Student: The surface this nanobody covers mixes hydrophobic and acidic side chains, where helix, strands and loops meet. The target is a DUF6894 family protein from an unclassified Methylobacterium.

Target sequence: MSERFYFDLTNGLSTISDEVGVSAIDLDDAIRQAGEALAEMREDNELANDADQWMMIIRNASGKTVRVLPVIPRDPAAAMAS

Starting nanobody, numbered sequentially: QVQLQESGGGLVQPGGSLRLSCAASGRTFSTYYMGWFRQAPGKGREFVASISWDGGSTDYTDSVKGRFTISRDNAKNTMYLQMNNLKPEDTATYYCARLYPVLSPAIYAILGHWGQGTQVTVSS

The two are predicted to dock like this:
């Protein structure tokens, strides 16, 4: 049994709403799919401008926001902790 | 990172046909969703068609359904758009793009990595 989730992108000024959605087993699976997309976008430096704090919003089939993920993650290890 | 090159555009009469090609290099093409977009003069870039990595799922904007067919040949790292029964309204610069999984076509209005495209002109 699967559920449909929607992945919007926003920087607080502009929001691009997902009207199509994807099938996922549950929220954890939807987050995994979102993570794959974000990893590929980061490889291509999409939306990487520091002045634009882009976020992905995961909505369920009822339209309710169930998770928010940053497009550019904060990585504490990059702060010379390594 | 994949590099993409569009080709196959031209001038054609209404009712005619063209086949566009999108050649990919760099990274493995067969792991990516791909799509075609177009931009007419004075308009924003709009989604035309998309195809999944294995070719098993396709989608089309309503205005091209039944006339355009997207396909791919993963052995040749090439995607195609067969355009039949062309109309003057199809006149635009056509762009190919790798798509990211799960993202709606509308997001690509804000992504910034577009090539030169290939011009399709439908005029009598």
């Amino acid at each position: 049994m699967s559920e449909r989730f929607y992945f919007d992108l926003t920087n607080g000024l502009s929001t691009i709403s997902d009207e199509v959605g994807v099938s996922a087993i549950d929220l954890d699976d939807a987050i995994r799919q979102a993570g794959e997309a974000l990893a590929e976008m980061r490889e291509d430096n999409e939306l990487a401008n520091d002045a634009d704090q882009w976020m992905m919003i995961i909505r369920n089939a009822s339209g309710k926001t169930v998770r928010v993920l940053p497009v550019i993650p904060r990585d504490p290890a990059a702060a010379m902790a390594s | 990172q994949v590099q993409l090159q569009e080709s196959g555009g031209g001038l054609v009469q209404p009712g005619g046909s063209l086949r566009l090609s999108c050649a990919a290099s760099g990274r493995t093409f067969s792991t990516y969703y791909m799509g075609w977009f177009r931009q007419a003069p004075g308009k924003g870039r709009e989604f035309v068609a998309s195809i999944s990595w294995d070719g098993g799922s396709t989608d089309y904007t309503d205005s091209v359904k039944g006339r355009f067919t997207i396909s791919r040949d993963n052995a040749k790292n090439t995607m195609y758009l067969q355009m039949n029964n062309l109309k003057p309204e199809d006149t635009a610069t056509y762009y190919c793009a790798r798509l990211y999984p799960v993202l709606s076509p509308a997001i690509y209005a804000i992504l910034g990595h577009w090539g030169q495209g290939t011009q399709v002109t439908v005029s009598s």

How do they meet?

Tutor: Mainly through the binder's CDR3 loop, which runs past the target's Phe7, Leu9 and Trp54 and its acidic Glu40, Asp44 and Glu46. Every structure and binding effect here is computed, not measured.

Student: True or false: with methionine in place of the binder's Leu111, predicted binding weakens.

Tutor: False; it stays about level. Leu111, in CDR3, rests against the target's Glu46 and Leu47. Methionine is similarly hydrophobic, but this candidate cannot be placed reliably, so its contacts are unknown.

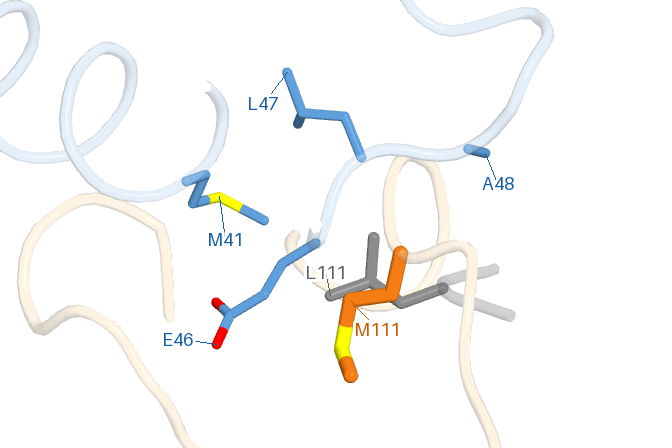
Methionine replacing Leu111 near the target's Glu46 and Leu47, with the old side chain gray, the new orange and target residues blue. Each close-up shows one of several predicted models, with close polar atoms joined by dashes; the description keeps to bonds found in a majority of the models.

Student: I can only afford improvements. Does phenylalanine in place of Leu111 qualify?

Tutor: It doesn't; predicted binding drops. A rigid ring may fit poorly beside the target's Glu46 and Leu47, though no dependable structure shows that.

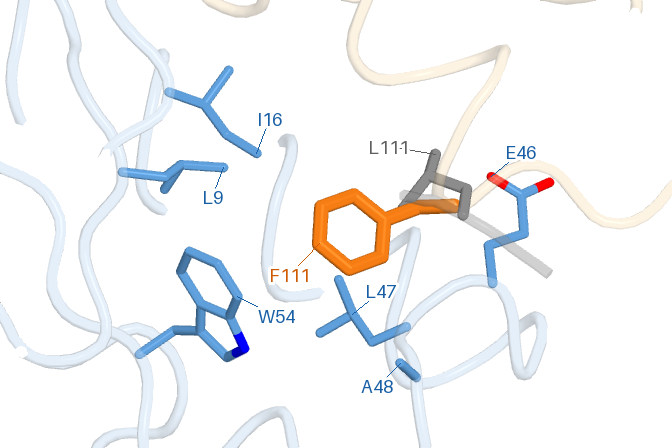
Phenylalanine replacing Leu111 near the target's Glu46, Leu47 and Trp54.

Student: Is glycine in place of the binder's Val102 favourable or unfavourable?

Tutor: Favourable in the prediction, and it carries forward. Valine sits against the target's Phe7, Val22 and Gln33, whereas glycine only grazes Val22, Gln33 and Ala34. The binder shifts, bringing its Leu103 onto the target's Ala34 and Ala37, while its Arg27 loses a salt bridge to Glu43 and its Tyr100 a hydrogen bond to Glu46. Removing bulk may let the loop settle better against the helix.

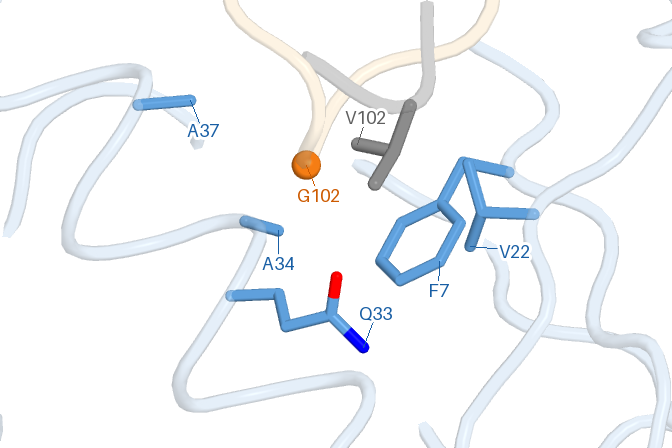
Glycine replacing Val102 near the target's Val22, Gln33 and Ala34.

Student: True or false: valine in place of the binder's Ile110 binds less well than the best design so far.

Tutor: False; it is predicted to bind about as well. Though one carbon shorter, valine still reaches the target's hydrophobic Leu9, Ile16 and Trp54. Isoleucine stays.

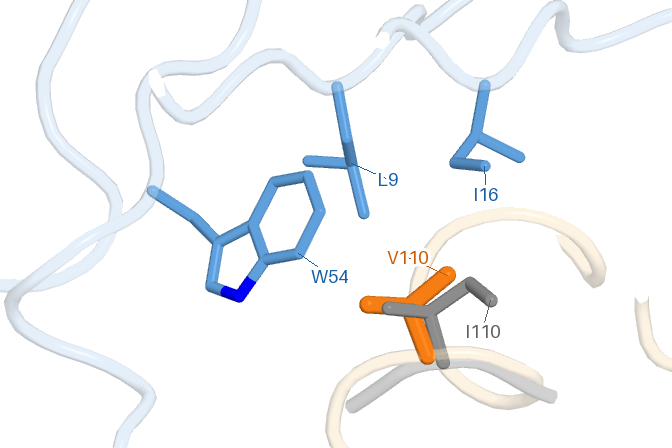
Valine replacing Ile110 beside the target's Leu9, Ile16 and Trp54.

Student: Do arginine in place of the binder's Leu103 and aspartate in place of Gly112 earn a place?

Tutor: No; predicted binding falls sharply, with no trustworthy structure. Leu103 lies against the target's Ala34, Ala37 and Leu38, a poor home for charge, and Gly112 is near its Glu46, which could repel aspartate. Either change could be responsible.

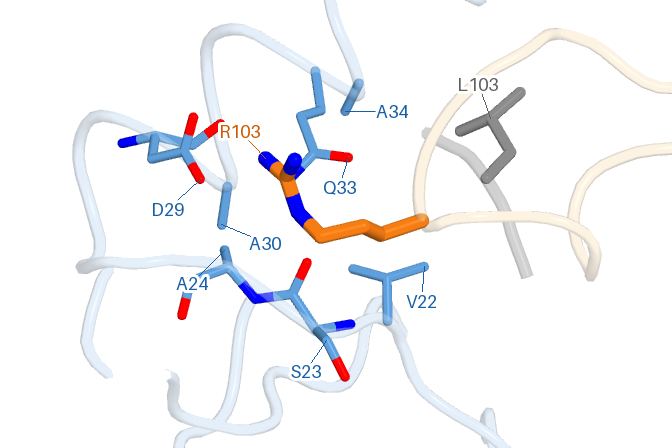
Arginine replacing Leu103, overlaid on the earlier pose near the target's Gln33 and Ala34.

Student: How would you classify arginine in place of Ile110?

Tutor: Strongly unfavourable in the model, which finds no convincing arrangement. The target's Leu9, Ile16 and Trp54 suit isoleucine and probably cannot compensate for burying a charge.

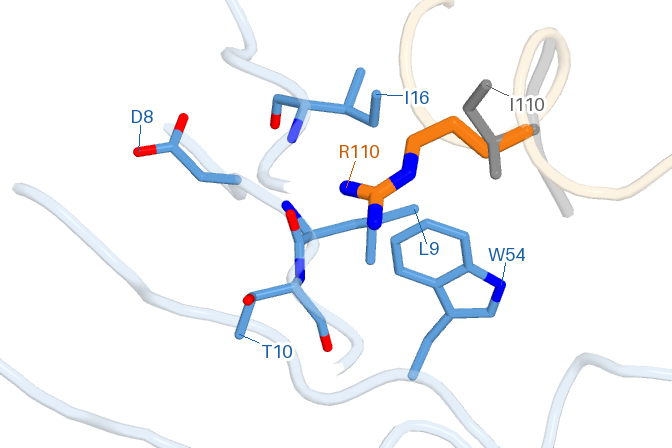
Arginine replacing Ile110, overlaid on the earlier pose near the target's Leu9, Ile16 and Trp54.

Student: True or false: serine in place of the binder's Trp53 costs binding.

Tutor: False; the prediction hardly moves. Neither residue at this CDR2 position touches the target consistently. The binder's Ala106 gains contact with the target's Asp18, without evident benefit.

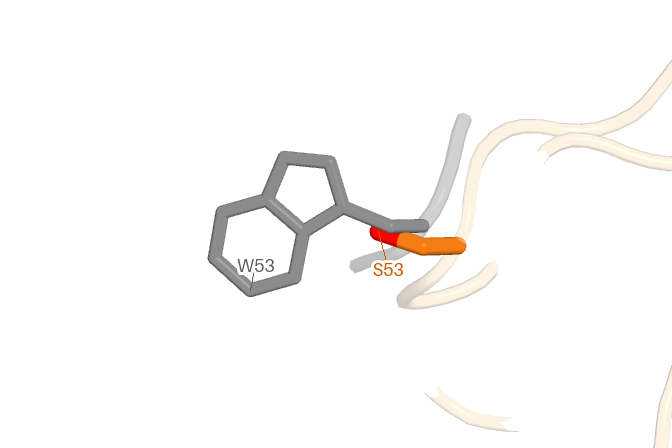
Serine replacing Trp53, with no target residue close enough to draw.

Student: Are arginine in place of the binder's Tyr100 and proline in place of Ser104 worth paying for?

Tutor: Yes; predicted binding rises, and both are kept. Arginine preserves tyrosine's contacts with the target's Ala37, Glu40 and Met41, and replaces a hydrogen bond to Asp44 with salt bridges to Glu40, Asp44 and Glu46. Proline gives up serine's hydrogen bond to Asp18 but nestles against Phe7, Asp18, Gly21 and Val22. Both look useful, and the credit cannot be divided.

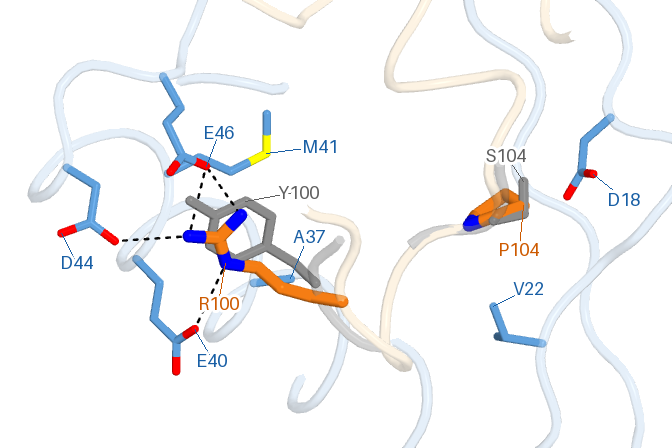
Arginine replacing Tyr100 and proline replacing Ser104, with the target's Asp18, Val22, Glu40, Asp44 and Glu46.

Student: Does glycine in place of that Pro104 help or hurt?

Tutor: It is predicted to hurt greatly. Glycine only brushes the target's Asp18 and Val22, losing Phe7 and Gly21. Proline probably supplies both a fitting surface and a stiffer loop.

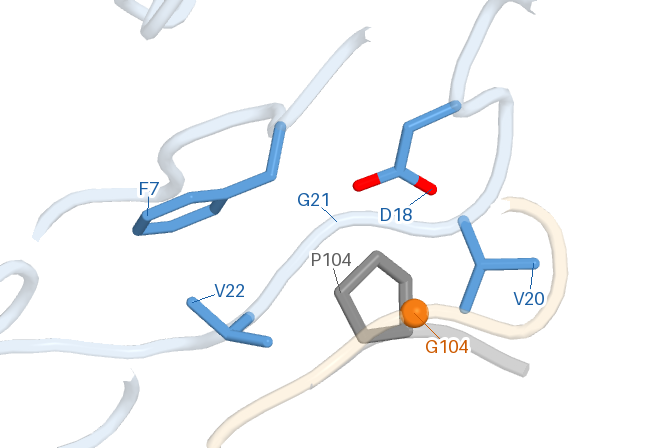
Glycine replacing Pro104 near the target's Phe7, Asp18, Gly21 and Val22.

Student: True or false: phenylalanine in place of the binder's Leu111, with isoleucine in place of Gly112, weakens binding.

Tutor: True, as modelled. Leu111 now sits among the target's Leu9, Ala51, Trp54 and Val71, with a backbone hydrogen bond to Ala48. Phenylalanine keeps all that and adds Leu47, but isoleucine only skims Met41 and Glu46, and the binder's Arg100 lies less snugly against Glu40. Crowding is possible, from either change.

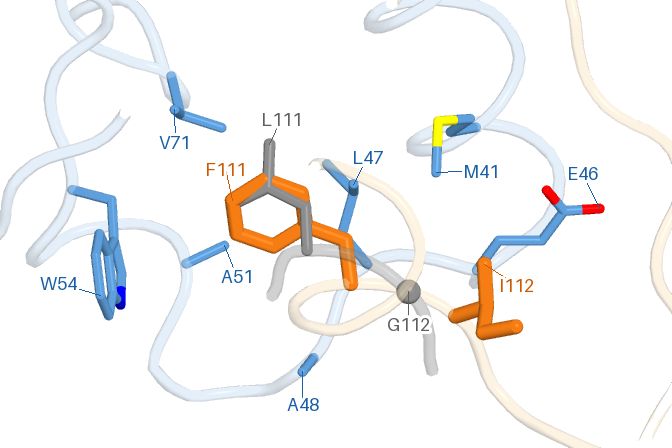
Phenylalanine replacing Leu111 and isoleucine replacing Gly112, near the target's Met41, Leu47 and Trp54.

Student: Do tyrosine in place of the binder's Pro105 and methionine in place of Gly112 make the budget?

Tutor: They don't; predicted binding is flat. Tyrosine loses proline's contact with the target's Val20, while methionine reaches its Met41, which glycine does not. The binder's His113 also loses contact with Glu46. Gains and losses may cancel.

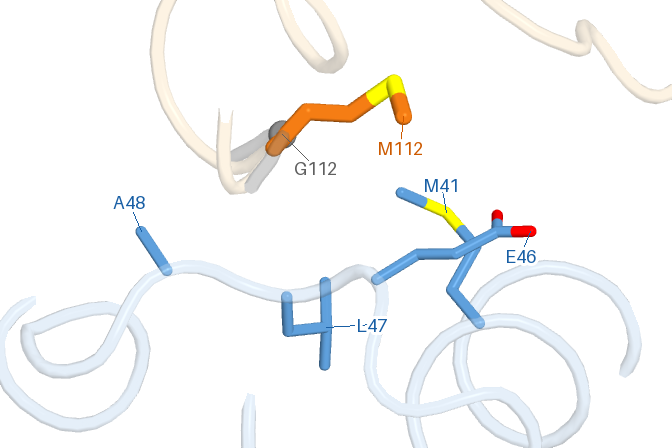
Methionine replacing Gly112 near the target's Met41 and Glu46.

Student: What is the verdict on proline in place of the binder's Gly102?

Tutor: Unfavourable, by prediction. Proline presses more closely on the target's Val22 and Gln33, but the binder's Pro104 loses Gly21 and Val22, and its Pro105 loses Val20. One residue's closer contact seems to displace its neighbours.

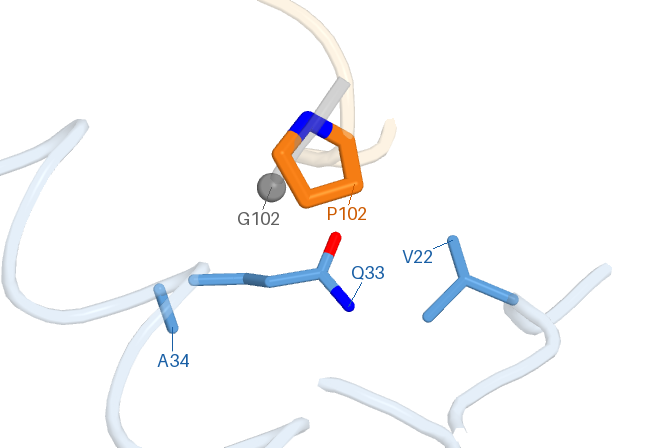
Proline replacing Gly102 beside the target's Val22, Gln33 and Ala34.

Student: True or false: tyrosine in place of Pro105, alone, binds less well than the best design so far.

Tutor: True; predicted binding declines. Contact with the target's Val20 disappears again, and the binder's Pro104 leaves Gly21. That suggests methionine at 112 offsets a real cost in the paired candidate.

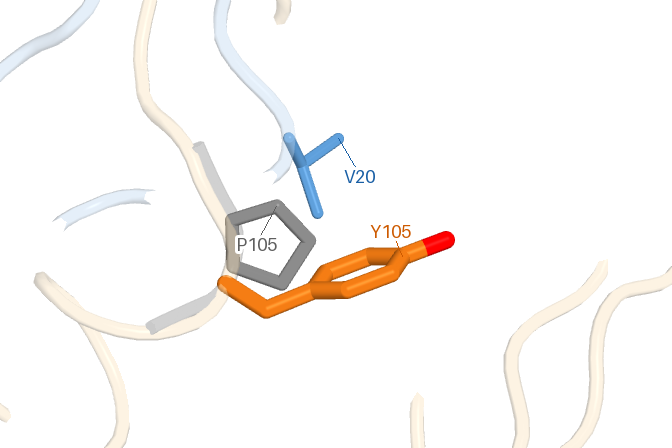
Tyrosine replacing Pro105 near the target's Val20.

Student: Do serine in place of the binder's Arg100 and asparagine in place of Gly102 count as an improvement?

Tutor: No; predicted binding is much weaker, and the binder's position is uncertain. Serine cannot form arginine's salt bridges to the target's Glu40, Asp44 and Glu46, and asparagine adds bulk near Gln33. Their effects cannot be separated.

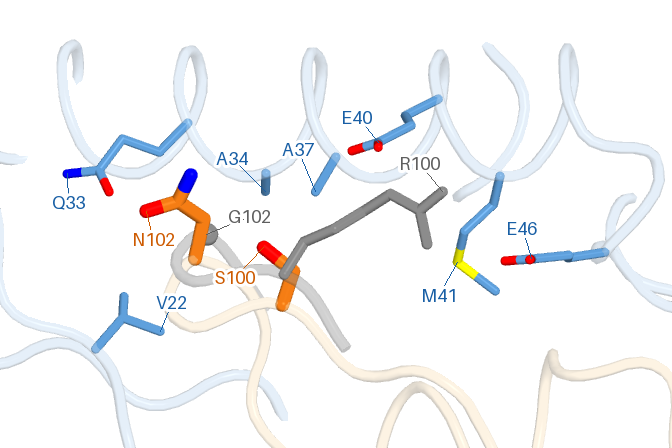
Serine replacing Arg100 and asparagine replacing Gly102, near the target's Gln33, Glu40 and Glu46.

Student: Are phenylalanine in place of the binder's Tyr108 and alanine in place of Ile110 favourable or unfavourable?

Tutor: Unfavourable in the model. Either ring at 108 meets the target's Met41, but alanine loses Trp54 and scarcely reaches Leu9 and Ile16. That makes alanine the likelier cause, though neither change is isolated.

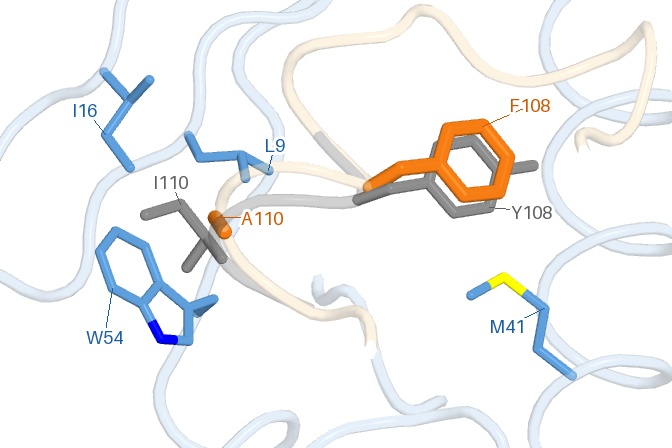
Phenylalanine replacing Tyr108 and alanine replacing Ile110, with the target's Leu9, Ile16, Met41 and Trp54.

Student: True or false: arginine in place of the binder's Gly112 reduces binding.

Tutor: False; predicted binding is far stronger, and the change is kept. Glycine only grazes the target's Glu46 and Ala48, whereas arginine lies against Met41, as methionine does. Its charge may also suit the acidic surroundings, but it shows no salt bridge, so contacts only partly explain the gain.

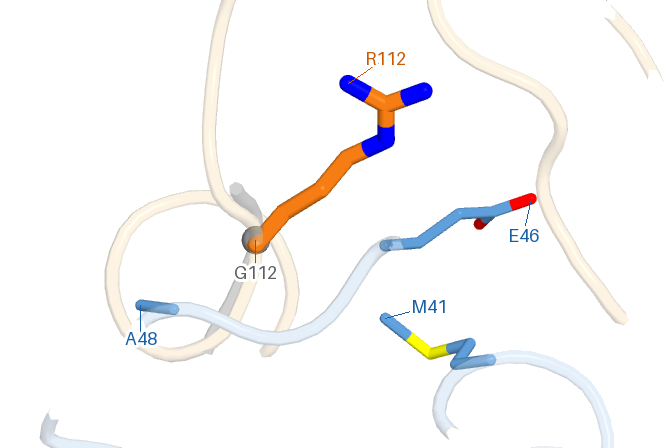
Arginine replacing Gly112 near the target's Met41, Glu46 and Ala48.

Student: Would asparagine in place of the binder's Arg27 and phenylalanine in place of His113 justify the expense?

Tutor: No; predicted binding is about unchanged. Position 27, in CDR1, has no lasting target contact either way. Phenylalanine loses histidine's fit against the target's Glu46 and Ala48 but keeps the backbone hydrogen bond to Glu46, which may matter more.

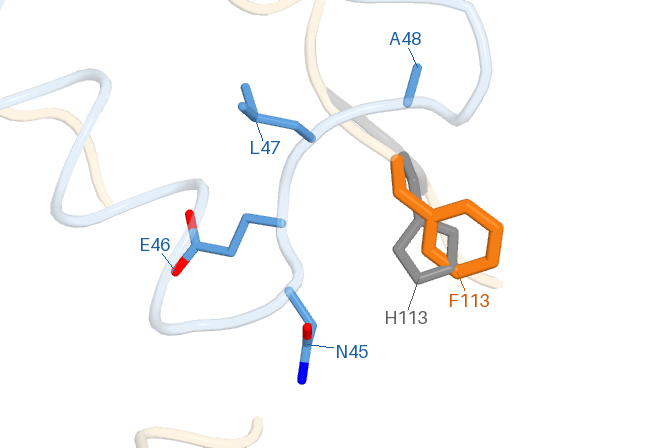
Phenylalanine replacing His113 near the target's Glu46 and Ala48.

Student: Which design comes out best overall?

Tutor: The one with Arg100, Gly102, Pro104 and Arg112. It is predicted to bind far better than the start, with moderate confidence in the interface.

Its sequence: QVQLQESGGGLVQPGGSLRLSCAASGRTFSTYYMGWFRQAPGKGREFVASISWDGGSTDYTDSVKGRFTISRDNAKNTMYLQMNNLKPEDTATYYCARLRPGLPPAIYAILRHWGQGTQVTVSS

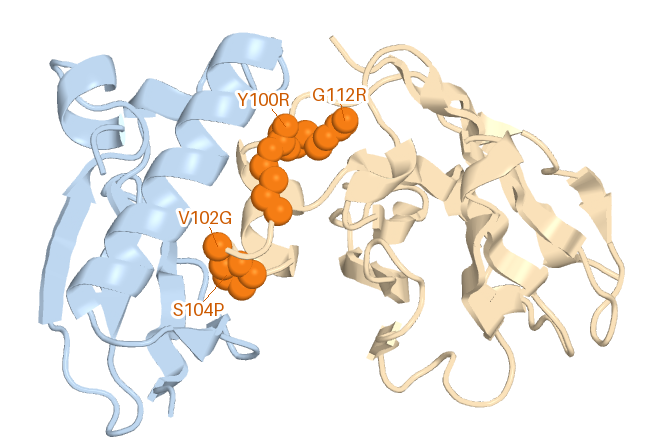
The final complex, with the target pale blue, the binder pale orange and side chains that differ from the start as orange spheres.

Student: What does this target want from a binder?

Tutor: The predictions favour a CDR3 that matches charge and hydrophobic surface in separate places. The binder's Arg98 and Arg100 pair with the target's acidic cluster around Glu40 and Asp44, while a long side chain at 112, best of all arginine, joins Tyr108 against the target's Met41. Glycine at 102 appears to leave room for Leu103 to meet the helix, and prolines at 104 and 105 cover the target's Val20 to Val22.

Isoleucine or valine at 110 and leucine at 111 suit the target's Leu9 and Trp54 patch, and the binder's backbone at 111 and 113 hydrogen-bonds to Ala48 and Glu46. The predictions argue against charge at 110, bulk at 102, glycine at 104 and tyrosine at 105. More tentatively, they discourage phenylalanine at 111, alanine at 110, charge at 103, an acid at 112 and losing the arginine at 100.